# Side-chain swaps in a minibinder against a bacterial RidA family protein

The target is a bacterial RidA family protein.

Target sequence: MSQKQLIFSNTTWEKKYAYARAVKIGNLVEVAGTTAVNDEGQIVGENDPYAQSIFIFQKIEKALREAGASLKDVIRTRVYITQAAFEEAAGKAHGETFADIFPASSMLVIQALINPKLLVEIEATAVITQA

Starting binder sequence: SLEDNAFAFRFAGKLLRLAAKYPPGSPEYEDYLRRLYRVVSAFKVNSEEEIQEVYRLAAERGVELSPAERAEIRRQ

Modelled complex:
Amino acid sequence: MSQKQLIFSNTTWEKKYAYARAVKIGNLVEVAGTTAVNDEGQIVGENDPYAQSIFIFQKIEKALREAGASLKDVIRTRVYITQAAFEEAAGKAHGETFADIFPASSMLVIQALINPKLLVEIEATAVITQA
Amino acid sequence: SLEDNAFAFRFAGKLLRLAAKYPPGSPEYEDYLRRLYRVVSAFKVNSEEEIQEVYRLAAERGVELSPAERAEIRRQ
Repeated sequence: MSQKQLIFSNTTWEKKYAYARAVKIGNLVEVAGTTAVNDEGQIVGENDPYAQSIFIFQKIEKALREAGASLKDVIRTRVYITQAAFEEAAGKAHGETFADIFPASSMLVIQALINPKLLVEIEATAVITQA
Repeated sequence: SLEDNAFAFRFAGKLLRLAAKYPPGSPEYEDYLRRLYRVVSAFKVNSEEEIQEVYRLAAERGVELSPAERAEIRRQ
């Protein structure tokens, strides 16, 4: 039976609300919903959904690498934007990040994120296919 | 540092490769350069070593940055 590997970032909320940055079981890696907040609690790309999306992918890549995966292993993304007008910016960042990888993807407009300055949240699923 | 911003530099390289497909001053080229400036700003690519890395990535991809474009990168 594969043991669940938990990957954490340095936030108090993960412990308080019992969630991980990423979870790995066997070759499956699930990366939690990720927003453009840096380690100092500051928003990277304020008012800029393109920059926010790029920073999000940096954080997702870091979590994947800690799990022994990479962006090439990503098979599914879900992109949550707070306005339909952000579709092009988030989509361009996604397309540039996942060129030649082509994960299955959904993009959804949601009412809000917890902090209204956050315009984009992204989650990802990866499956490691080579050891 | 170069290591801390490795993802940003990989992304900048992709944008510069795309910009290289279009004539300087074209709408497409300008759009990719504006996106490059946003990456540089958002990731705080601002040390001399890091700025030179952006210039190197441009040259490597055949993008001849104008003095104005070089200055804009430094301004971020």

All structures and outcomes here come from computation, and none has been measured in an experiment.

## Trial 1: isoleucine in place of Phe11

The binder's Phe11, in helix 1, rests against target Tyr50, Ile54 and Glu96. With isoleucine there, computed binding goes up, and this variant becomes the running best.

Ile11 keeps the contacts with Ile54 and Glu96. Elsewhere, binder Phe7, Leu15 and Val39 now reach target Thr97, Glu96 and Tyr50, respectively. The smaller side chain may let both helices settle closer.

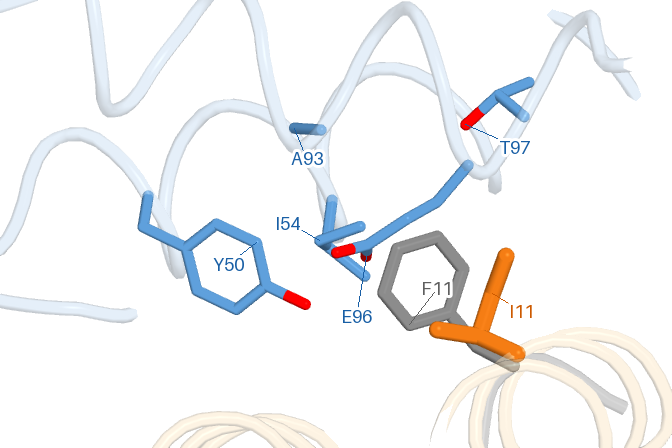
Isoleucine (orange) in place of Phe11 (gray), with target residues including Tyr50, Ile54 and Glu96 in blue. Dashes in these pictures mark polar contacts in a single prediction; some don't hold up in repeat predictions, and the text doesn't count them.

## Trial 2: leucine in place of Arg10

Leucine replaces Arg10 of helix 1, which forms a salt bridge with target Glu61 and lies near the like-charged target Arg65. Computed binding goes down sharply.

Leu10 finds no steady partner, and binder Ile11 loses contact with target Glu96. The salt bridge probably outweighs any repulsion from Arg65.

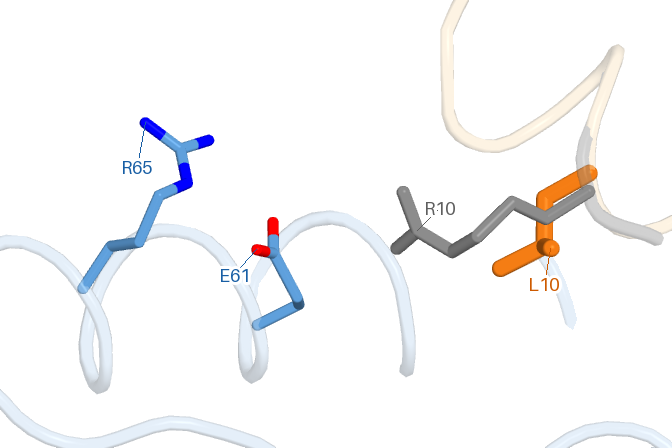
Leucine in place of Arg10, with target Glu61 and Arg65.

## Trial 3: serine in place of Phe7

Phe7, in helix 1, nestles among target Ile54, Phe57, Gln58 and Thr97. When it becomes serine, computed binding goes far down.

The binder can no longer be placed reliably on the target. A small polar side chain presumably leaves this largely nonpolar patch uncovered.

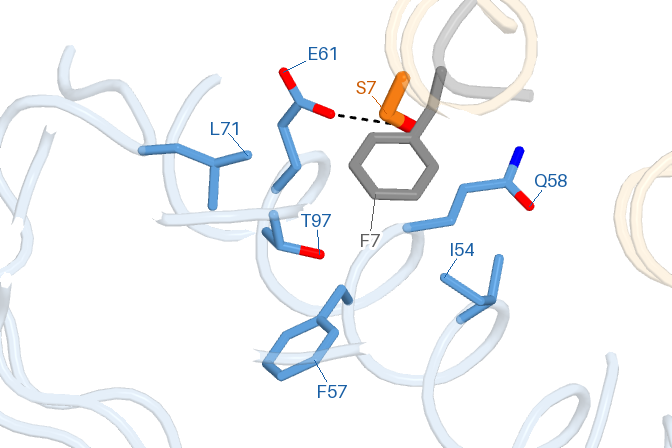
Serine in place of Phe7, with target Ile54, Phe57, Gln58 and Thr97.

## Trial 4: methionine in place of Leu15, asparagine in place of Phe43

Leu15 in helix 1 touches target Glu96, while Phe43 in helix 2 covers target Ile54, Phe55 and Gln58. Swapping both sends computed binding steeply down.

The modelled complex is too uncertain to give contacts. Losing the aromatic ring is a plausible cause, but the swaps cannot be judged separately.

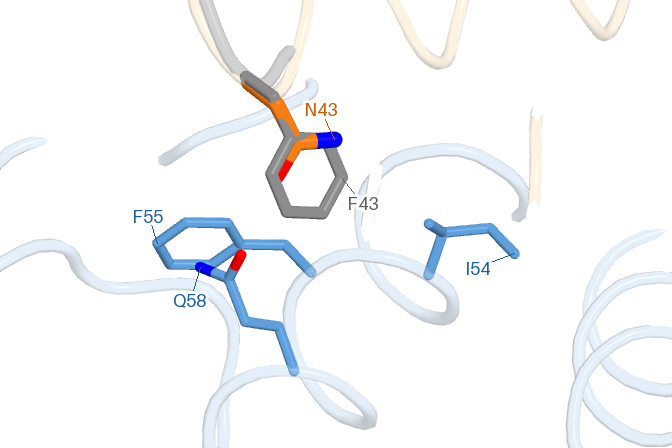
Asparagine in place of Phe43, laid onto the earlier design's pose, with target Ile54, Phe55 and Gln58.

## Trial 5: glutamine in place of Phe7

Glutamine replaces the ring that meets target Ile54, Phe57, Gln58 and Thr97. Computed binding goes down by a wide margin.

No dependable arrangement emerges. Glutamine is longer than serine, but its flexible, polar side chain seems a poor substitute for a flat hydrophobic face.

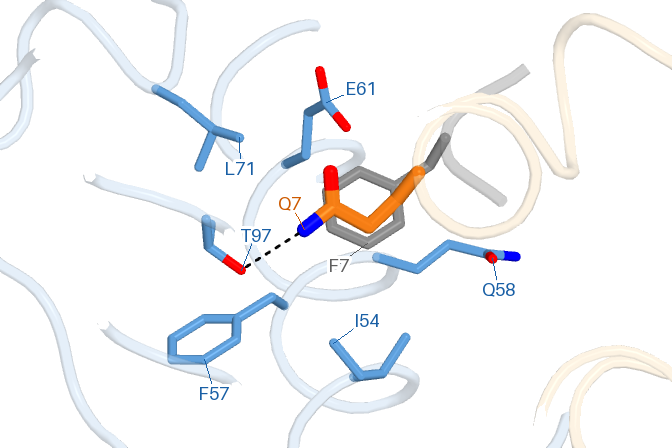
Glutamine in place of Phe7, with target Ile54, Phe57, Gln58 and Thr97.

## Trial 6: glutamate in place of Arg10, valine in place of Ile11

Arg10 pairs with target Glu61, and Ile11 leans on target Ile54 and Glu96. With both swapped, computed binding goes down heavily.

Glu10 has no stable contact, Val11 keeps only Ile54, and binder Phe7 loses target Ile54 and Thr97. An acid near Glu61 and a shorter side chain beside it could each contribute.

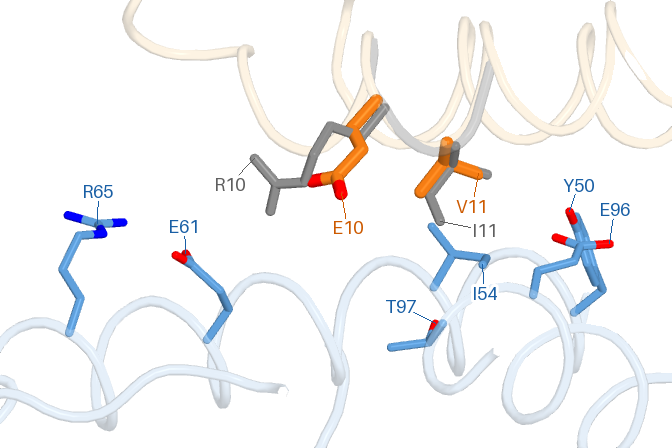
Glutamate in place of Arg10 and valine in place of Ile11, with target Ile54, Glu61, Arg65 and Glu96.

## Trial 7: glutamate in place of Arg35, histidine in place of Arg38

Both helix 2 arginines lie against target Tyr50. Arg35 also forms a salt bridge with target Glu96 and touches the like-charged target Lys92, while Arg38 pairs with target Asp48. The double swap takes computed binding far down.

The binder's position becomes uncertain. Removing the salt bridges and putting an acid near Glu96 may be responsible, though neither swap is isolated.

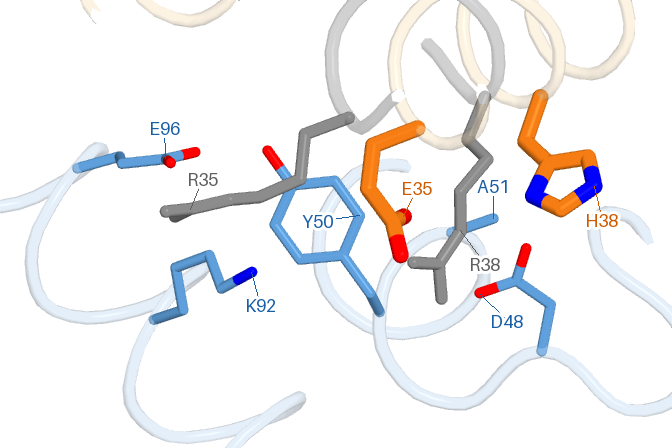
Glutamate in place of Arg35 and histidine in place of Arg38, with target Asp48, Tyr50, Lys92 and Glu96.

## Trial 8: tyrosine in place of Asp4, valine in place of Phe43

Asp4, in a binder loop, only grazes target Gln58, whereas Phe43 sits on target Ile54, Phe55 and Gln58. Computed binding goes down.

Tyr4 reaches target Lys62, and Val43 retains only Gln58. Binder Asn5 gains a hydrogen bond to Gln58, and binder Val39 meets Ile54. These additions may fail to repay the lost aromatic packing, although either swap could carry a cost.

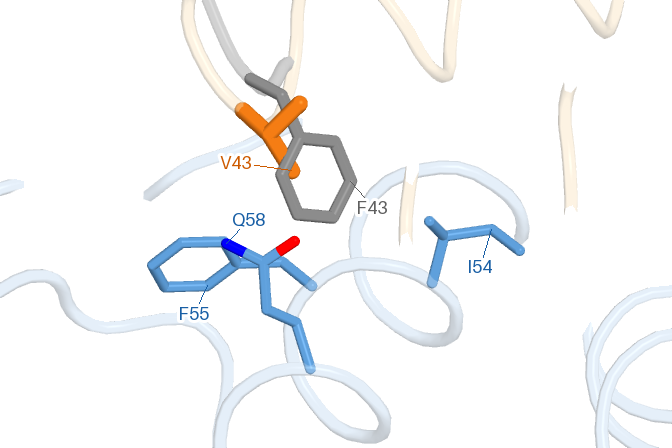
Valine in place of Phe43, with target Ile54, Phe55 and Gln58.

## Trial 9: leucine in place of Phe7, serine in place of Arg38

Phe7 contacts target Ile54, Phe57, Gln58 and Thr97, and Arg38 engages target Asp48 and Tyr50. Together, the swaps bring computed binding sharply down.

Leu7 holds only Phe57 and Gln58, while Ser38 hydrogen-bonds to Asp48 and stays against Tyr50. Binder Asp4 gains a backbone hydrogen bond to Gln58, and binder Leu15 leaves target Glu96. Thinner packing at position 7 looks the likelier cause.

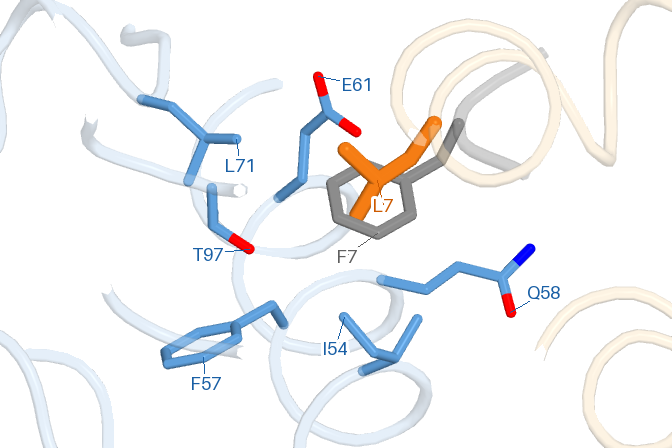
Leucine in place of Phe7, with target Ile54, Phe57, Gln58 and Thr97.

## Trial 10: leucine in place of Phe7

Here leucine is the only swap, replacing the ring that lies on target Ile54, Phe57, Gln58 and Thr97. Computed binding again goes far down.

The prediction gives no trustworthy placement. Leucine alone is enough for a large loss, which suggests that the site needs the ring's size or shape as well as hydrophobicity.

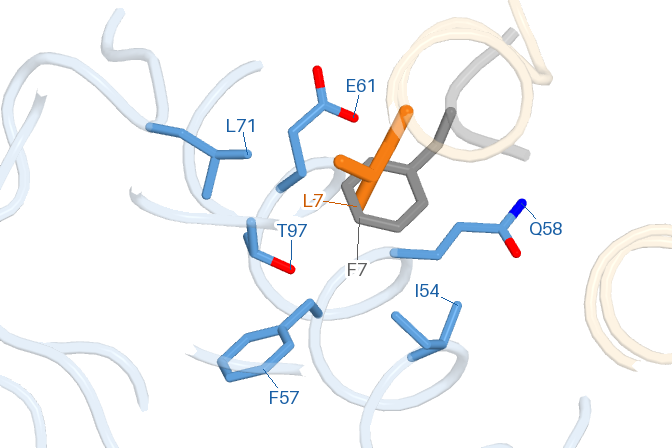
Leucine in place of Phe7, with target Ile54, Phe57, Gln58 and Thr97.

## Trial 11: valine in place of Phe7

Valine takes the place of Phe7 beside target Ile54, Phe57, Gln58 and Thr97. Computed binding goes down steeply.

How the binder sits is left unresolved. A short, branched side chain probably cannot span the patch that the ring covers.

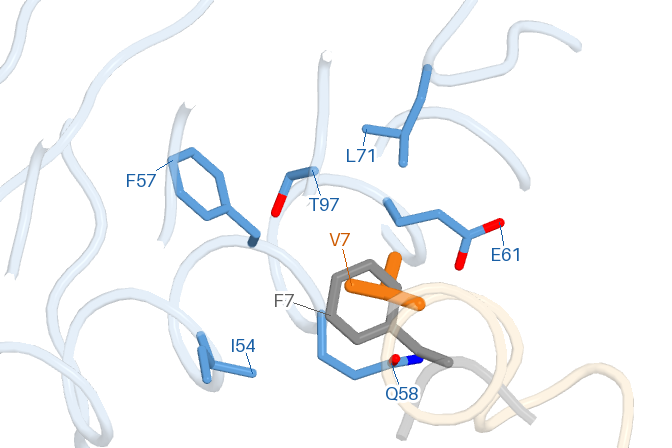
Valine in place of Phe7, with target Ile54, Phe57, Gln58 and Thr97.

## Trial 12: arginine in place of Phe43

Phe43 lies across target Ile54, Phe55 and Gln58. Arginine there drives computed binding far down.

No reliable complex is predicted. This single swap shows that position 43 matters in the model, probably because Ile54 and Phe55 suit a nonpolar ring better than a charge.

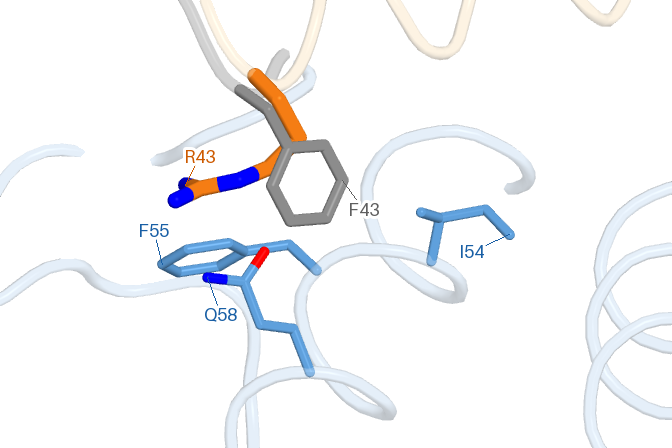
Arginine in place of Phe43, with target Ile54, Phe55 and Gln58.

## Trial 13: alanine in place of Arg10

Alanine replaces the arginine that pairs with target Glu61 near target Arg65. Computed binding goes down, though less than with leucine.

Ala10 makes no lasting contact, which again points to the lost salt bridge. The further loss of binder Ile11's contact with target Glu96 may explain why leucine costs more.

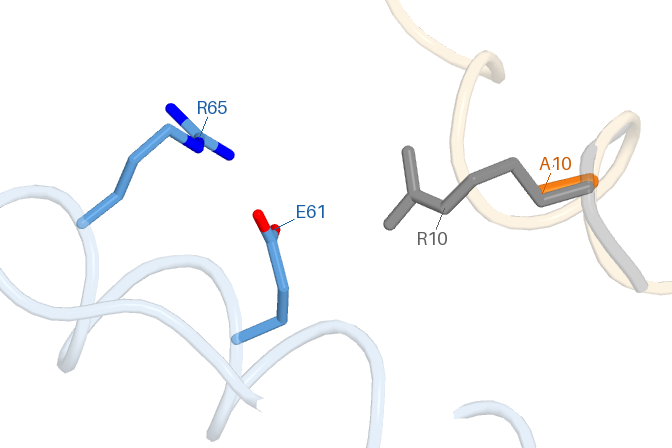
Alanine in place of Arg10, with target Glu61 and Arg65.

## Trial 14: glutamine in place of Asn5

Asn5, in a binder loop, just brushes target Gln58. With glutamine, computed binding stays about level, and the running best is unchanged.

Gln5 has no steady partner, and binder Arg10 no longer lies close to target Arg65. The light touch on Gln58 appears dispensable.

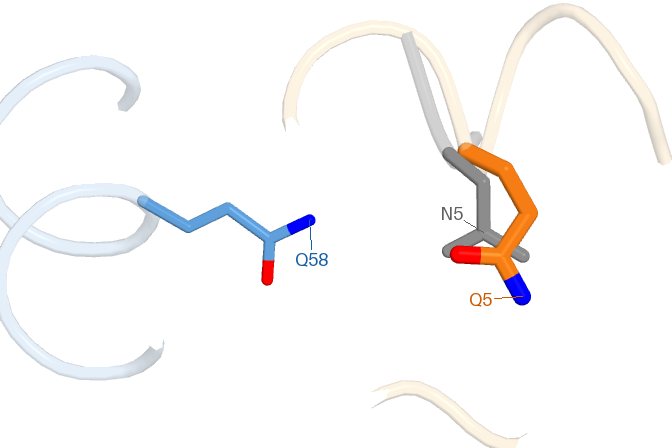
Glutamine in place of Asn5, with target Gln58.

## Trial 15: tyrosine in place of Asn5

The same loop residue, in marginal contact with target Gln58, becomes tyrosine. Computed binding goes down sharply.

Like glutamine, Tyr5 makes no consistent contact with the target, so the contacts do not explain the loss.

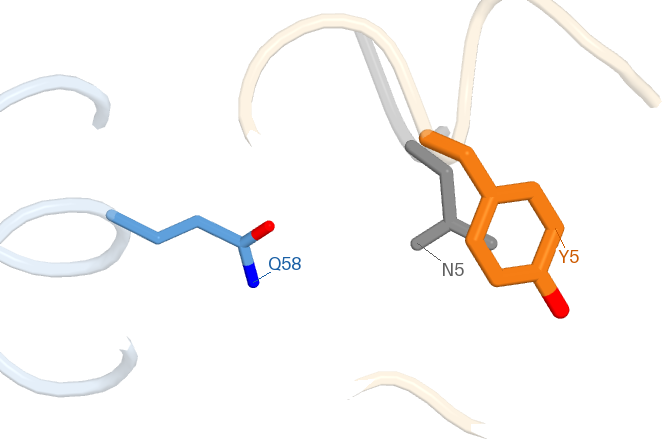
Tyrosine in place of Asn5, with target Gln58.

## Trial 16: arginine in place of Ser41

Ser41, in helix 2, has no steady contact with the target. With arginine there, computed binding goes up, and the running best now carries Ile11 and Arg41.

Arg41 has no regular partner either, but binder Val39 gains contact with target Ile54. Any benefit is probably indirect, perhaps because arginine favors a helix more than serine does.

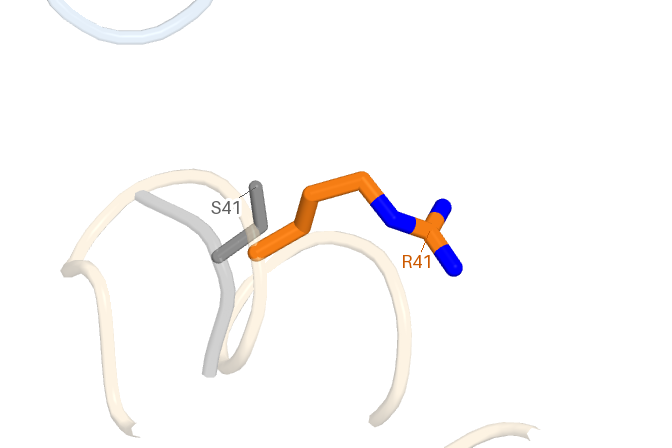
Arginine in place of Ser41, with no target residue near enough to be drawn.

## Trial 17: phenylalanine in place of Arg38

Arg38 forms a salt bridge with target Asp48 and rests on target Tyr50. Phenylalanine sends computed binding far down.

The binder has no well-defined placement. A bulky ring with no polar group for Asp48 is a likely mismatch.

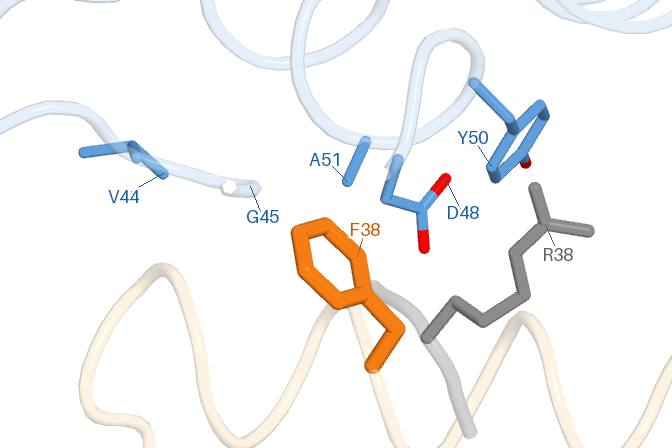
Phenylalanine in place of Arg38, with target Val44, Gly45, Asp48, Tyr50 and Ala51.

## Trial 18: asparagine in place of Ile11, serine in place of Arg38

Ile11 touches target Ile54 and Glu96, and Arg38 meets target Asp48 and Tyr50. Computed binding goes up, and both swaps join Arg41 in the running best.

Asn11 stays on Ile54 and hydrogen-bonds to Glu96, while Ser38 stays on Tyr50 and hydrogen-bonds to Asp48. Binder Phe43 loses target Gln58. Short polar side chains may suit these spots, where an acid borders a nonpolar surface, but neither swap can take the credit alone.

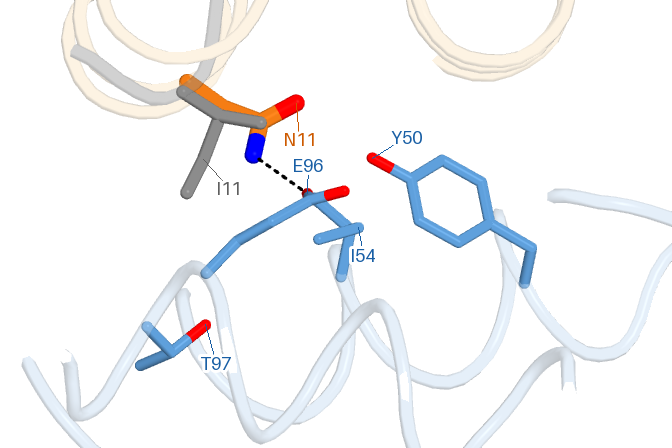
Asparagine in place of Ile11, with target Tyr50, Ile54, Glu96 and Thr97.

## Trial 19: isoleucine in place of Asn11, valine in place of Phe43

Asn11 touches target Ile54 and hydrogen-bonds to target Glu96, while Phe43 covers target Ile54 and Phe55. After both swaps, computed binding goes down.

Ile11 contacts the same residues without the hydrogen bond, and Val43 only skims target Phe55 and Gln58. Binder Asn5 gains a hydrogen bond to Gln58, binder Phe7 reaches target Leu71 and Thr97, and binder Arg10 is no longer near target Arg65. The lost ring, the lost bond to Glu96, or both may outweigh these gains.

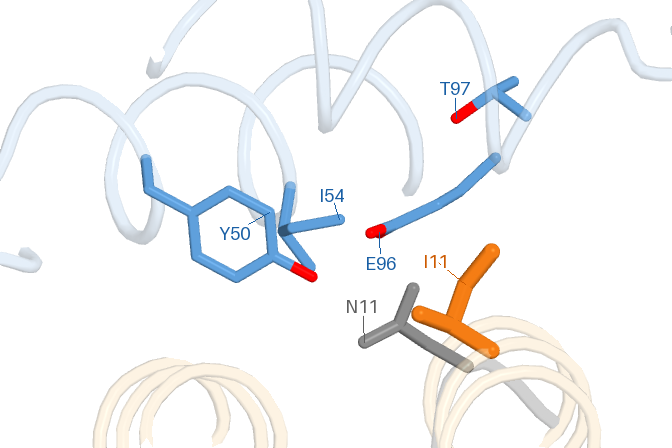
Isoleucine in place of Asn11, with target Tyr50, Ile54, Glu96 and Thr97.

## The overall best design

The trial 18 variant ranks highest, with computed binding far above that of the start and a confidently predicted interface. It has asparagine in place of Phe11, serine in place of Arg38 and arginine in place of Ser41.

Final binder sequence: SLEDNAFAFRNAGKLLRLAAKYPPGSPEYEDYLRRLYSVVRAFKVNSEEEIQEVYRLAAERGVELSPAERAEIRRQ

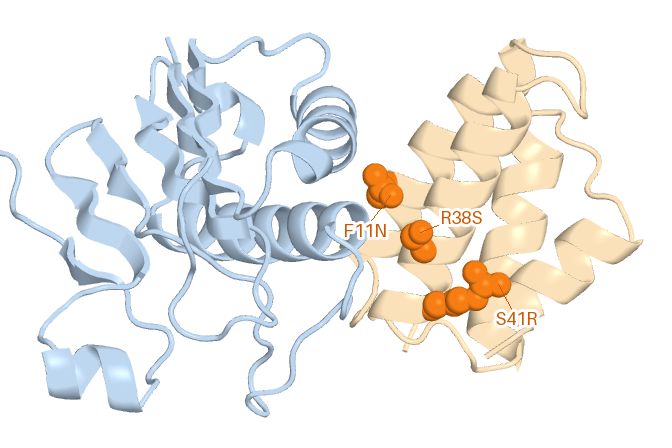
The whole final complex, with the target in pale blue, the binder in pale orange and the side chains that differ from the start as orange spheres.

## What this target wants from a binder

The predictions favor two aromatic anchors on the binder: Phe7 against target Ile54, Phe57, Gln58 and Glu61, and Phe43 against target Ile54 and Phe55. Nearby, binder Val39 adds nonpolar contact with target Tyr50 and Ile54.

Around this core, they favor partners for the target's acids. Binder Arg10 pairs with Glu61, and binder Asn11 and Ser38, favored as a pair, hydrogen-bond to Glu96 and Asp48. Arginine at binder position 41 also helps, apparently indirectly.

The best design keeps further contacts that no trial tests alone. Target Glu96 receives a salt bridge from binder Arg35, packing from binder Leu15 and a hydrogen bond to its backbone from binder Lys14. Binder Asp31 pairs with target Lys92.

The predictions argue against smaller aliphatic or polar residues at binder position 7, arginine at 43, loss of the positive charge at 10, phenylalanine at 38 and tyrosine at 5. Valine or asparagine at 43, and glutamate at 35 with histidine at 38, also accompany lower computed binding, though they appear only in double swaps.